A tryptophan on a helix, with histidines one turn away on either side, marks this site on the cAMP-binding domain of a Sphingobacterium protein, annotated as CRP or a regulatory subunit of cAMP-dependent protein kinases. Every structure and outcome here is a computational prediction, and none comes from an assay.

Target sequence: MKREKYIELNDYLSRIQGDWEVRYPGLERHLQLEQLCSHEWLHYEPGCSYLVLEGVLGKYKKKSPQRYVIRAEPILTALEPSPTRFKALSDALLYKIDQQSLYELHWVYTDMIQLNHRIWLDHHKYLEYRTNLLEQPKGERLDIFRKDYQAVIPLITRKELAQYLSISEEYLRQLF

The starting design is a 63-residue minibinder: MKKEKISREEAFSYVLLFQSLLEQGKYKAVKEIIEYFKKRGFEANKFLKLTIKEFEKFLKEIS

Co-folded model of the target and the binder:
């Protein structure tokens, strides 16, 4: 029974490729579990793919919030270190696929690159999320963000939220 | 015209390179690498040809 064990994976992959279980039987055998405690930094490992199963992570450049990652959302790491790092904002559980497992999947499934294309198209929207949010009127940003990332709100300070939304703390207080 | 021989491991390294560049928002670099392969008229294995095609589609879809 895969129901509870792979719910988040199925939520993610069904959005991207509805028949993934048929096309890629045994994909789940390449998944490793990674557990983080609240406030722990995700160790940088080049060329990995992660999927959040439980909890919330934030992407930071120093203390500047860049992105949030919630249940059934991916993290893809670059081949070289970045000034941005991921921090667990709660206890978190992730699936991980490292470079070697990605290589093995591409060896086994000749059409794996087509799944990668869909994964990257989906991932691109997370990379552009904040840019698109900041193009919205300041008065609408909190409601848009709350709708998409409600789980994040109780885990960050009002100061950080104001910084992410690019509005003053005083203005943010008026919007509550 | 002589075929360019690229191993499957070598082709996969380009998948990782493109992923890394796209994650960093370096779309121009990806486009330049794709144009490099196209201009050389390389005869890549099926996997590399498909890889280039999928990244080309990605760049077109986000433009």
């Amino acid at each position: 029974m895969k129901r509870e064990k792979y719910i988040e994976l199925n939520d993610y992959l069904s959005r991207i490729q509805g028949d993934w279980e048929v096309r890629y039987p045994g994909l789940e055998r390449h998944l490793q579990l990674e557990q983080l405690c609240s406030h722990e930094w995700l160790h940088y490992e080049p060329g990995c793919s992660y999927l959040v199963l439980e909890g919330v992570l934030g992407k930071y450049k120093k203390k500047s919030p860049q992105r949030y990652v919630i249940r059934a959302e991916p993290i893809l790491t670059a081949l070289e270190p970045s000034p941005t790092r991921f921090k667990a904002l709660s206890d978190a559980l992730l699936y991980k696929i490292d470079q070697q497992s990605l290589y093995e999947l591409h060896w086994v499934y000749t059409d794996m690159i087509q799944l990668n294309h869909r994964i990257w198209l989906d991932h691109h929207k997370y990379l552009e999320y904040r840019t698109n949010l900041l193009e919205q009127p300041k008065g609408e940003r909190l409601d848009i963000f709350r709708k998409d990332y409600q789980a994040v709100i109780p885990l960050i300070t009002r100061k950080e939220l104001a910084q992410y939304l690019s509005i003053s703390e005083e203005y943010l207080r008026q919007l509550f | 015209m002589k075929k360019e021989k690229i191993s499957r491991e070598e082709a996969f390294s380009y998948v990782l390179l493109f992923q890394s560049l796209l994650e960093q928002g370096k779309y121009k670099a990806v486009k330049e690498i794709i144009e490099y392969f196209k201009k050389r008229g390389f005869e890549a294995n099926k996997f590399l040809k498909l890889t280039i095609k999928e990244f080309e589609k990605f760049l077109k879809e986000i433009s």

Binder helices 1 and 3 supply most of the contacts, facing a largely helical stretch of the target from Q99 to H124 and a loop at A78 and L79. Each candidate makes one or two replacements in the running best, initially the starting design, and is compared with it.

## Tryptophan at 54

What does E54W do in binder helix 3? It is expected to hurt. The glutamate lies against target I113, Q114 and H117 and hydrogen-bonds to that histidine. Tryptophan gives up the carboxylate for a bulky ring, and this candidate cannot be placed reliably, so the cause is uncertain.

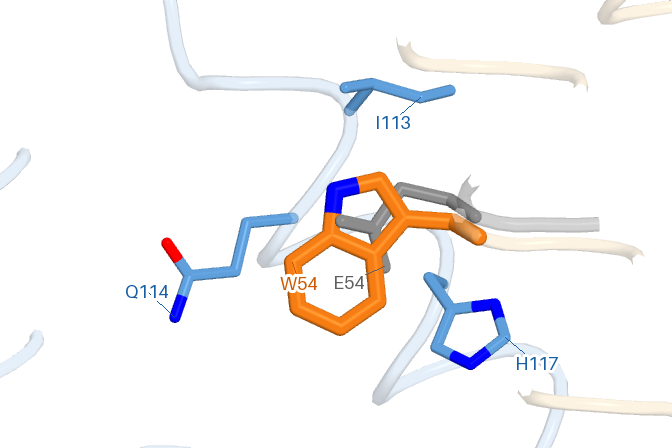
E54W near target I113, Q114 and H117, with the old side chain gray, the new one orange and target residues blue. Only one of the repeated predictions is pictured each time, with dashes for its possible hydrogen bonds; the text counts only contacts that most of the models share.

## Phenylalanine at 8

How does R8F fare in helix 1? It outperforms the starting design in silico and becomes the running best. Arginine reaches only target W107, whereas phenylalanine meets Y103, H106 and W107, a cluster of rings that plausibly suits an aromatic partner. Binder F55 also gains contact with target I113.

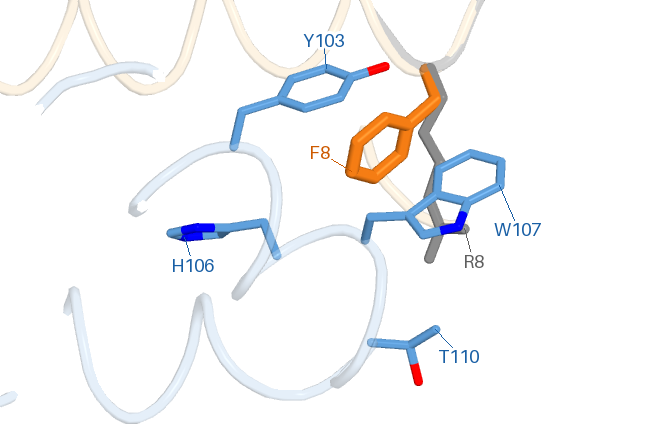
R8F beside target Y103, H106, W107 and T110.

## Leucine at 12

What follows from F12L, one turn along? Predicted affinity is far lower. The phenylalanine rests against target L102, Y103 and H106, while the leucine candidate has no dependable binding geometry. Leucine is also hydrophobic, so the ring's size and flatness probably matter.

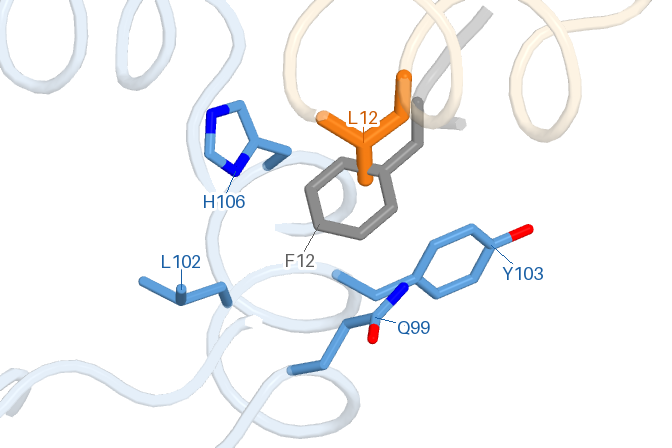
F12L with target Q99, L102, Y103 and H106.

## Leucine at 8

And how does F8L compare? It scores below the running best. With no trustworthy model of the complex, the explanation is tentative: a smaller, branched side chain may not span target Y103, H106 and W107 as the ring does.

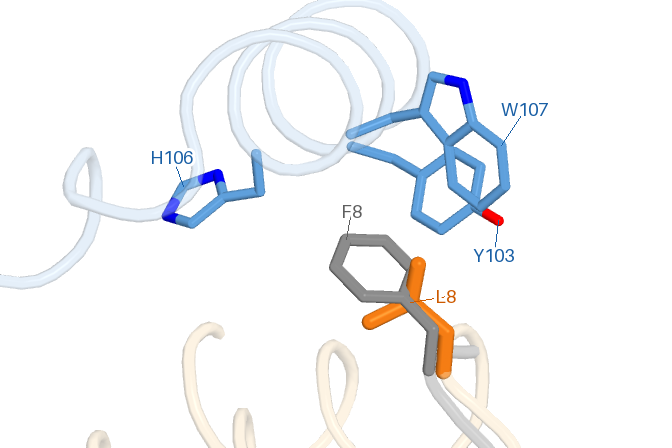
F8L facing target Y103, H106 and W107.

## Leucine at 62

Does I62L, at the end of helix 3, make a difference? Predicted affinity is about the same, so isoleucine stays. Both isomers touch target H124, and binder F55 loses contact with target I113 at no evident cost.

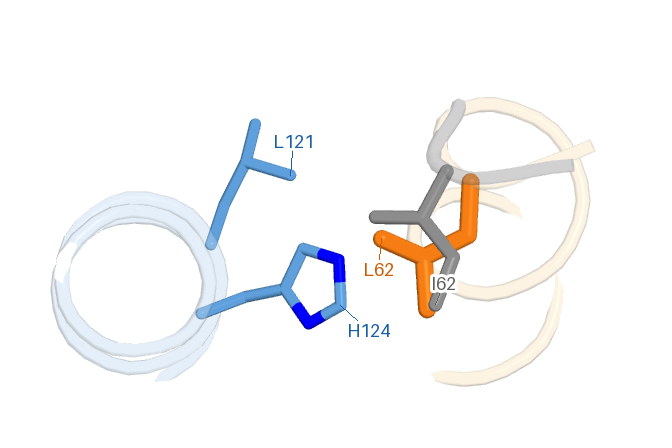
I62L near target L121 and H124.

## Alanines at 18 and 20

What happens with F18A and S20A in helix 1? Together they are expected to reduce affinity, and the candidate's placement is uncertain. Binder S20 sits against target A78 and L79 and hydrogen-bonds to the L79 backbone, which alanine's side chain cannot do. Binder F18 has no consistent target contact but may support the fold, so either replacement could be responsible.

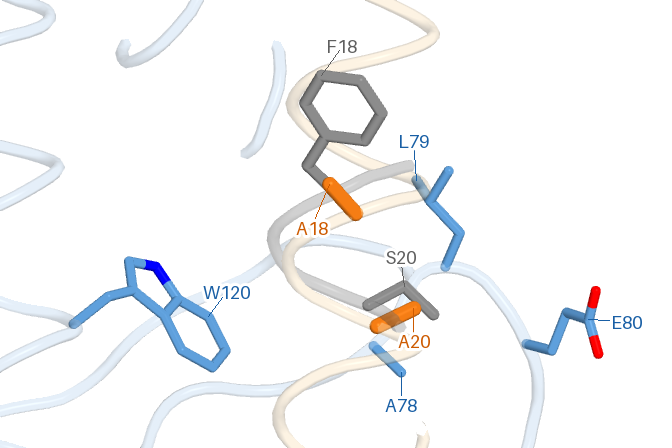
S20A and F18A with target A78, L79, E80 and W120.

## Asparagine at 19, tryptophan at 54

What comes of pairing Q19N with E54W? The candidate scores far above the running best, and both replacements carry forward. In helix 1, Q19 only leans on target W120; the shorter asparagine keeps that contact and hydrogen-bonds to both N116 and W120. Binder W54 covers target I113, Q114 and H117, as glutamate did, without the side-chain hydrogen bond. Binder L50 and F55 draw away from target I113, and binder Y27 nestles less against target H124.

The asparagine may anchor an arrangement that accommodates the large ring. However, Q19N is untested alone, and the earlier E54W candidate also lacked F8, so the credit cannot be divided.

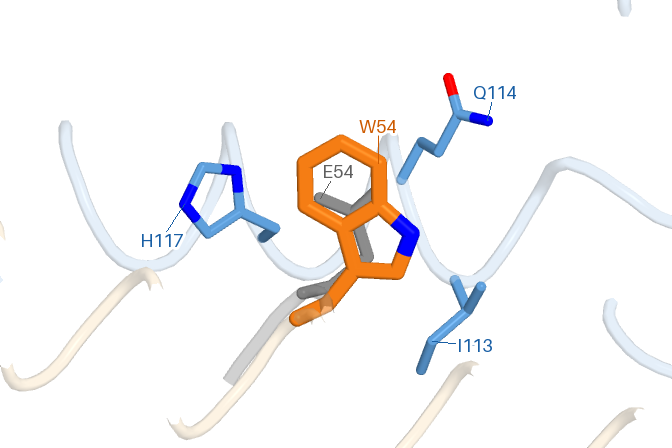
E54W against target I113, Q114 and H117.

## Arginine at 20, tryptophan at 22

How do S20R and L22W fare in helix 1? Predicted affinity is much lower, and no convincing complex emerges. Arginine removes the serine's hydrogen bond to target L79, while tryptophan enlarges the leucine that touches target W120. Crowding at either spot is plausible.

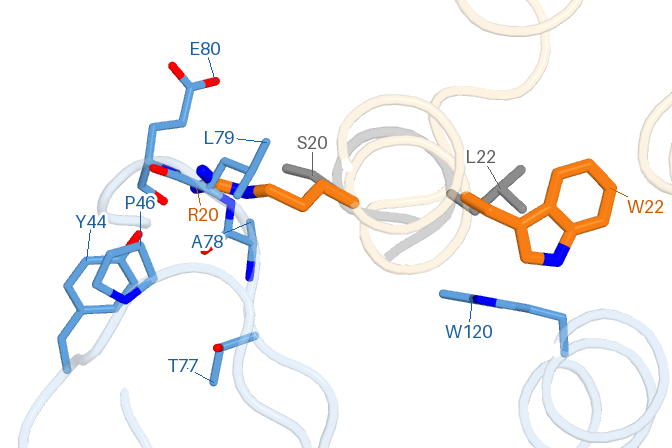
S20R and L22W laid onto the earlier design's pose, with target Y44, P46, T77, A78, L79, E80 and W120.

## Methionine at 12, aspartate at 61

What about F12M with E61D? The pair underperforms by a wide margin in silico, leaving the binder's position unresolved. Methionine removes the ring beside target L102, Y103 and H106. Aspartate shortens a helix 3 glutamate that hydrogen-bonds to target H117 and touches L121. The result echoes F12L, though E61D may contribute.

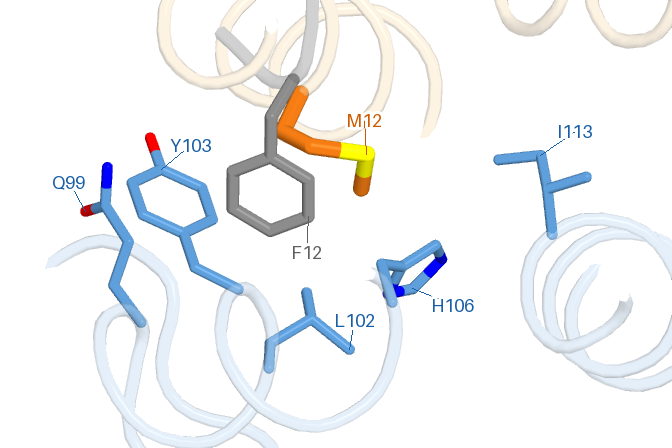
F12M with target Q99, L102, Y103, H106 and I113.

## Isoleucine at 51

What is the effect of T51I in helix 3? It is expected to enhance affinity and joins the running best. Threonine only grazes target I113, whereas isoleucine settles against it. Exchanging a hydroxyl for an ethyl group likely gives this hydrophobic residue a closer, better-matched partner.

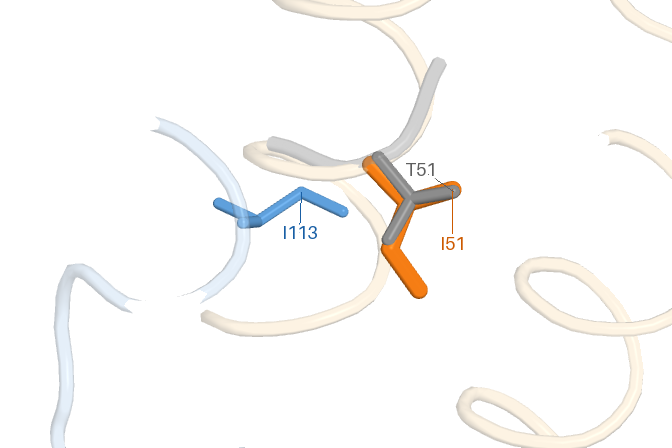
T51I next to target I113.

## Glutamine at 27, proline at 58

Where do Y27Q and F58P lead? They are expected to hurt severely, and the complex can no longer be modelled with confidence. Binder Y27, in helix 2, hydrogen-bonds to target H124, and binder F58 covers target W120, L121 and H124. Proline removes that ring and may distort helix 3, but the two replacements are not tested separately.

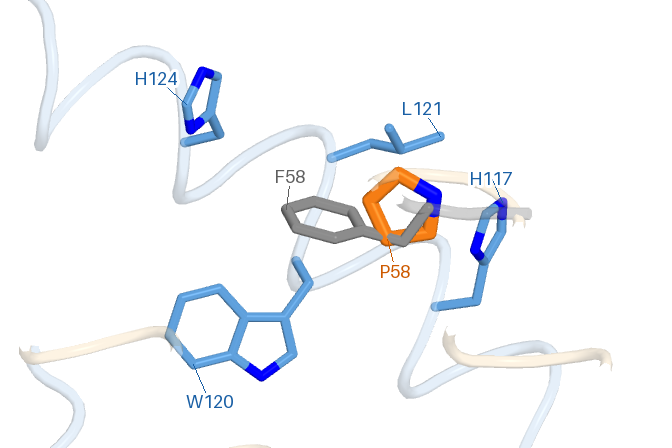
F58P laid onto the earlier design's pose, with target H117, W120, L121 and H124.

## Phenylalanine at 62

How does I62F compare? It scores far below the running best. The ring adds target L121 to the existing H124 contact, but binder E61 loses its hydrogen bond to target H117. Since leucine is tolerated here, the extra bulk may be displacing a useful neighbor.

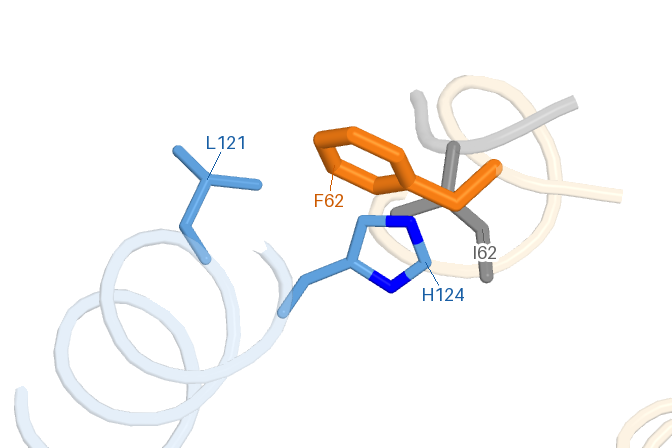
I62F beside target L121 and H124.

## Glutamine at 13

Does S13Q change anything in helix 1? The candidate scores about level and is not kept. Neither side chain makes lasting contact with the target, which likely explains the indifference.

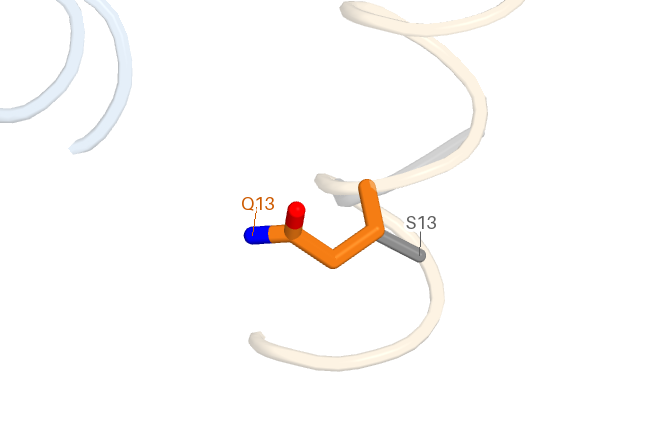
S13Q, with no target residue close enough to draw.

## Tyrosine at 55

What does F55Y bring to helix 3? Predicted affinity is essentially unchanged, so phenylalanine remains. The original ring skims target I113 and N116; tyrosine hydrogen-bonds to N116, and binder L50 regains contact with target I113. The new bond may merely repay the cost of taking a hydroxyl out of water.

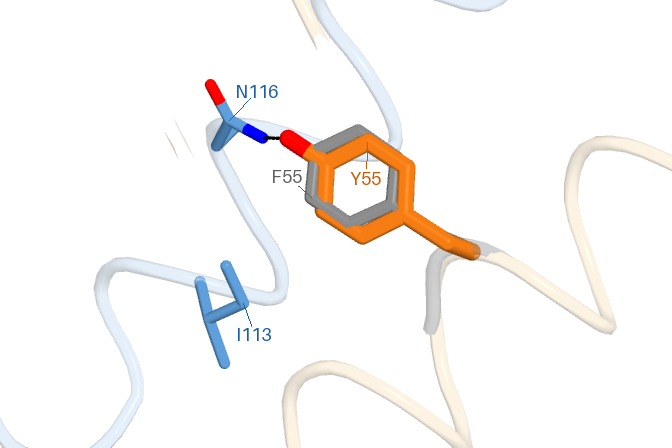
F55Y near target I113 and N116.

## Arginines at 47 and 61

How do F47R and E61R perform in helix 3? They underperform in silico. Binder R47 loses the phenylalanine's contact with target H106, while binder R61 still touches target L121 but drops the hydrogen bond to H117. Either loss could explain the decline.

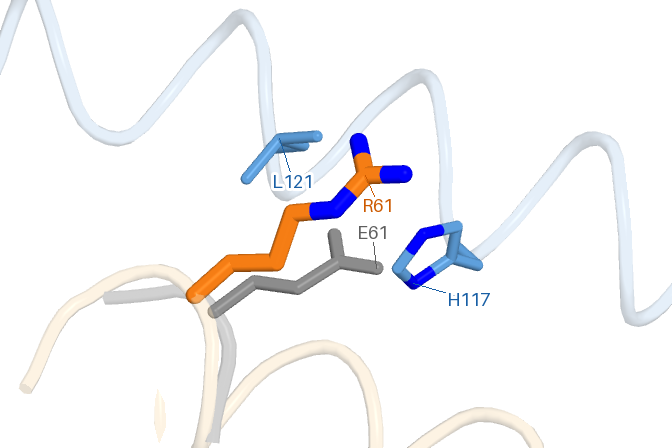
E61R with target H117 and L121.

## Serine at 11

Does A11S matter in helix 1? It is expected neither to help nor to hurt, and alanine stays. Neither residue consistently reaches the target, and the added hydroxyl appears to be tolerated.

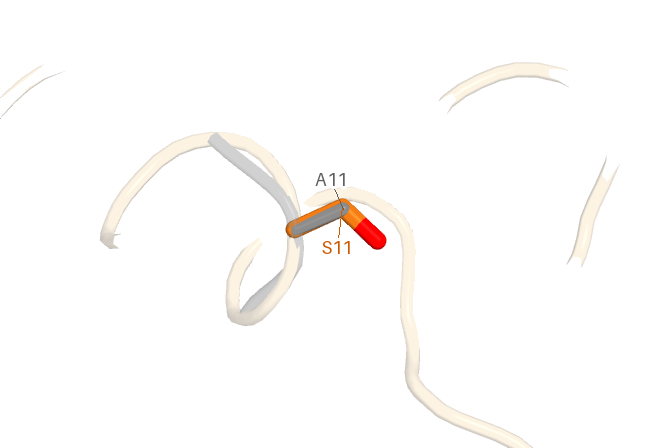
A11S, with no target residue near enough to show.

## Methionine at 47

What happens with F47M? Predicted affinity is lower. Methionine only brushes target H106, where phenylalanine sits firmly, and renewed contact between binder L50 and target I113 does not compensate. Together with the arginine candidate, this suggests that the histidine prefers a ring beside it.

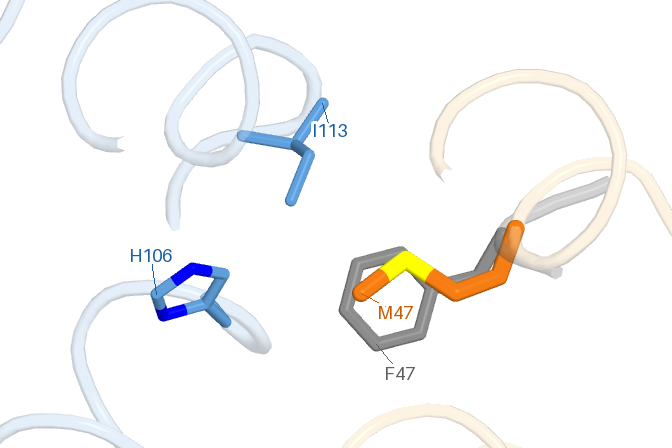
F47M near target H106 and I113.

## Methionine at 16, isoleucine at 50

What results from L16M and L50I? The pair roughly ties the running best and is not adopted. In helix 1, methionine adds target G47 and L102 to leucine's contacts with L79 and Q99. Position 50 stays marginal to the interface, and binder F58 loses contact with target H124, so gains and losses may cancel.

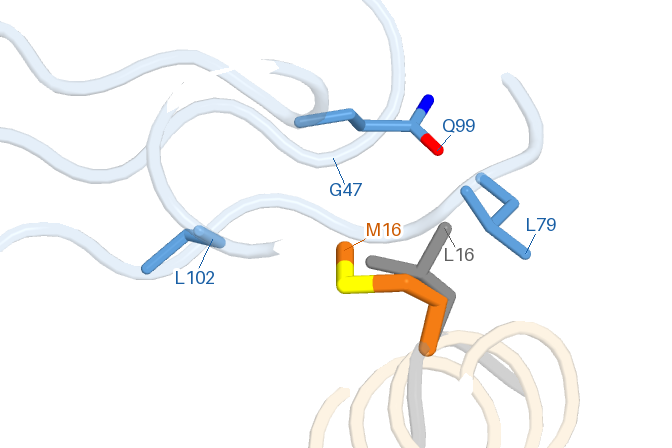
L16M among target G47, L79, Q99 and L102.

## What the predictions favor

The overall best carries R8F, Q19N, T51I and E54W. It scores far above the starting design, and its interface is modelled with confidence.

Final sequence: MKKEKISFEEAFSYVLLFNSLLEQGKYKAVKEIIEYFKKRGFEANKFLKLIIKWFEKFLKEIS

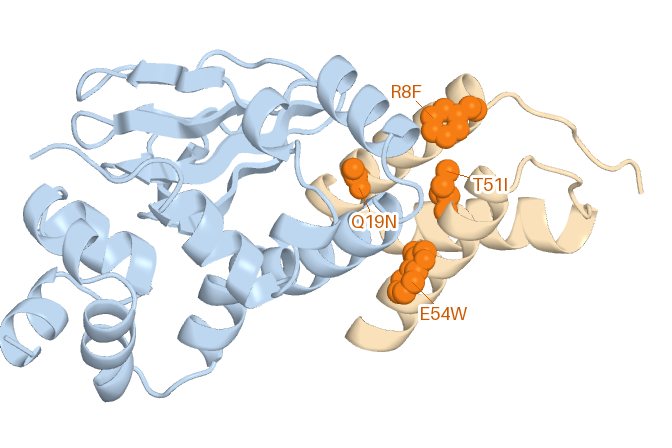
The final complex, with the target pale blue, the binder pale orange and side chains that differ from the start as orange spheres.

The predictions favor phenylalanines at binder positions 8, 12 and 47 around target Y103, H106 and W107, and isoleucine at 51 against target I113. They favor binder N19, hydrogen-bonded to target N116 and W120, together with W54 over target I113, Q114 and H117, though W54 hurts in the starting design.

On the weaker evidence of paired replacements, they support keeping binder S20 at the target's L79 backbone, F58 over W120 and L121, Y27 at H124 and E61 at H117. Positions 11 and 13 tolerate the polar replacements tried. The models discourage trading the interface phenylalanines at 8, 12 and 47 for non-aromatic side chains, or placing a ring at 62, where isoleucine or leucine suffices. An added contact alone does not ensure higher predicted affinity, especially when it costs an existing one.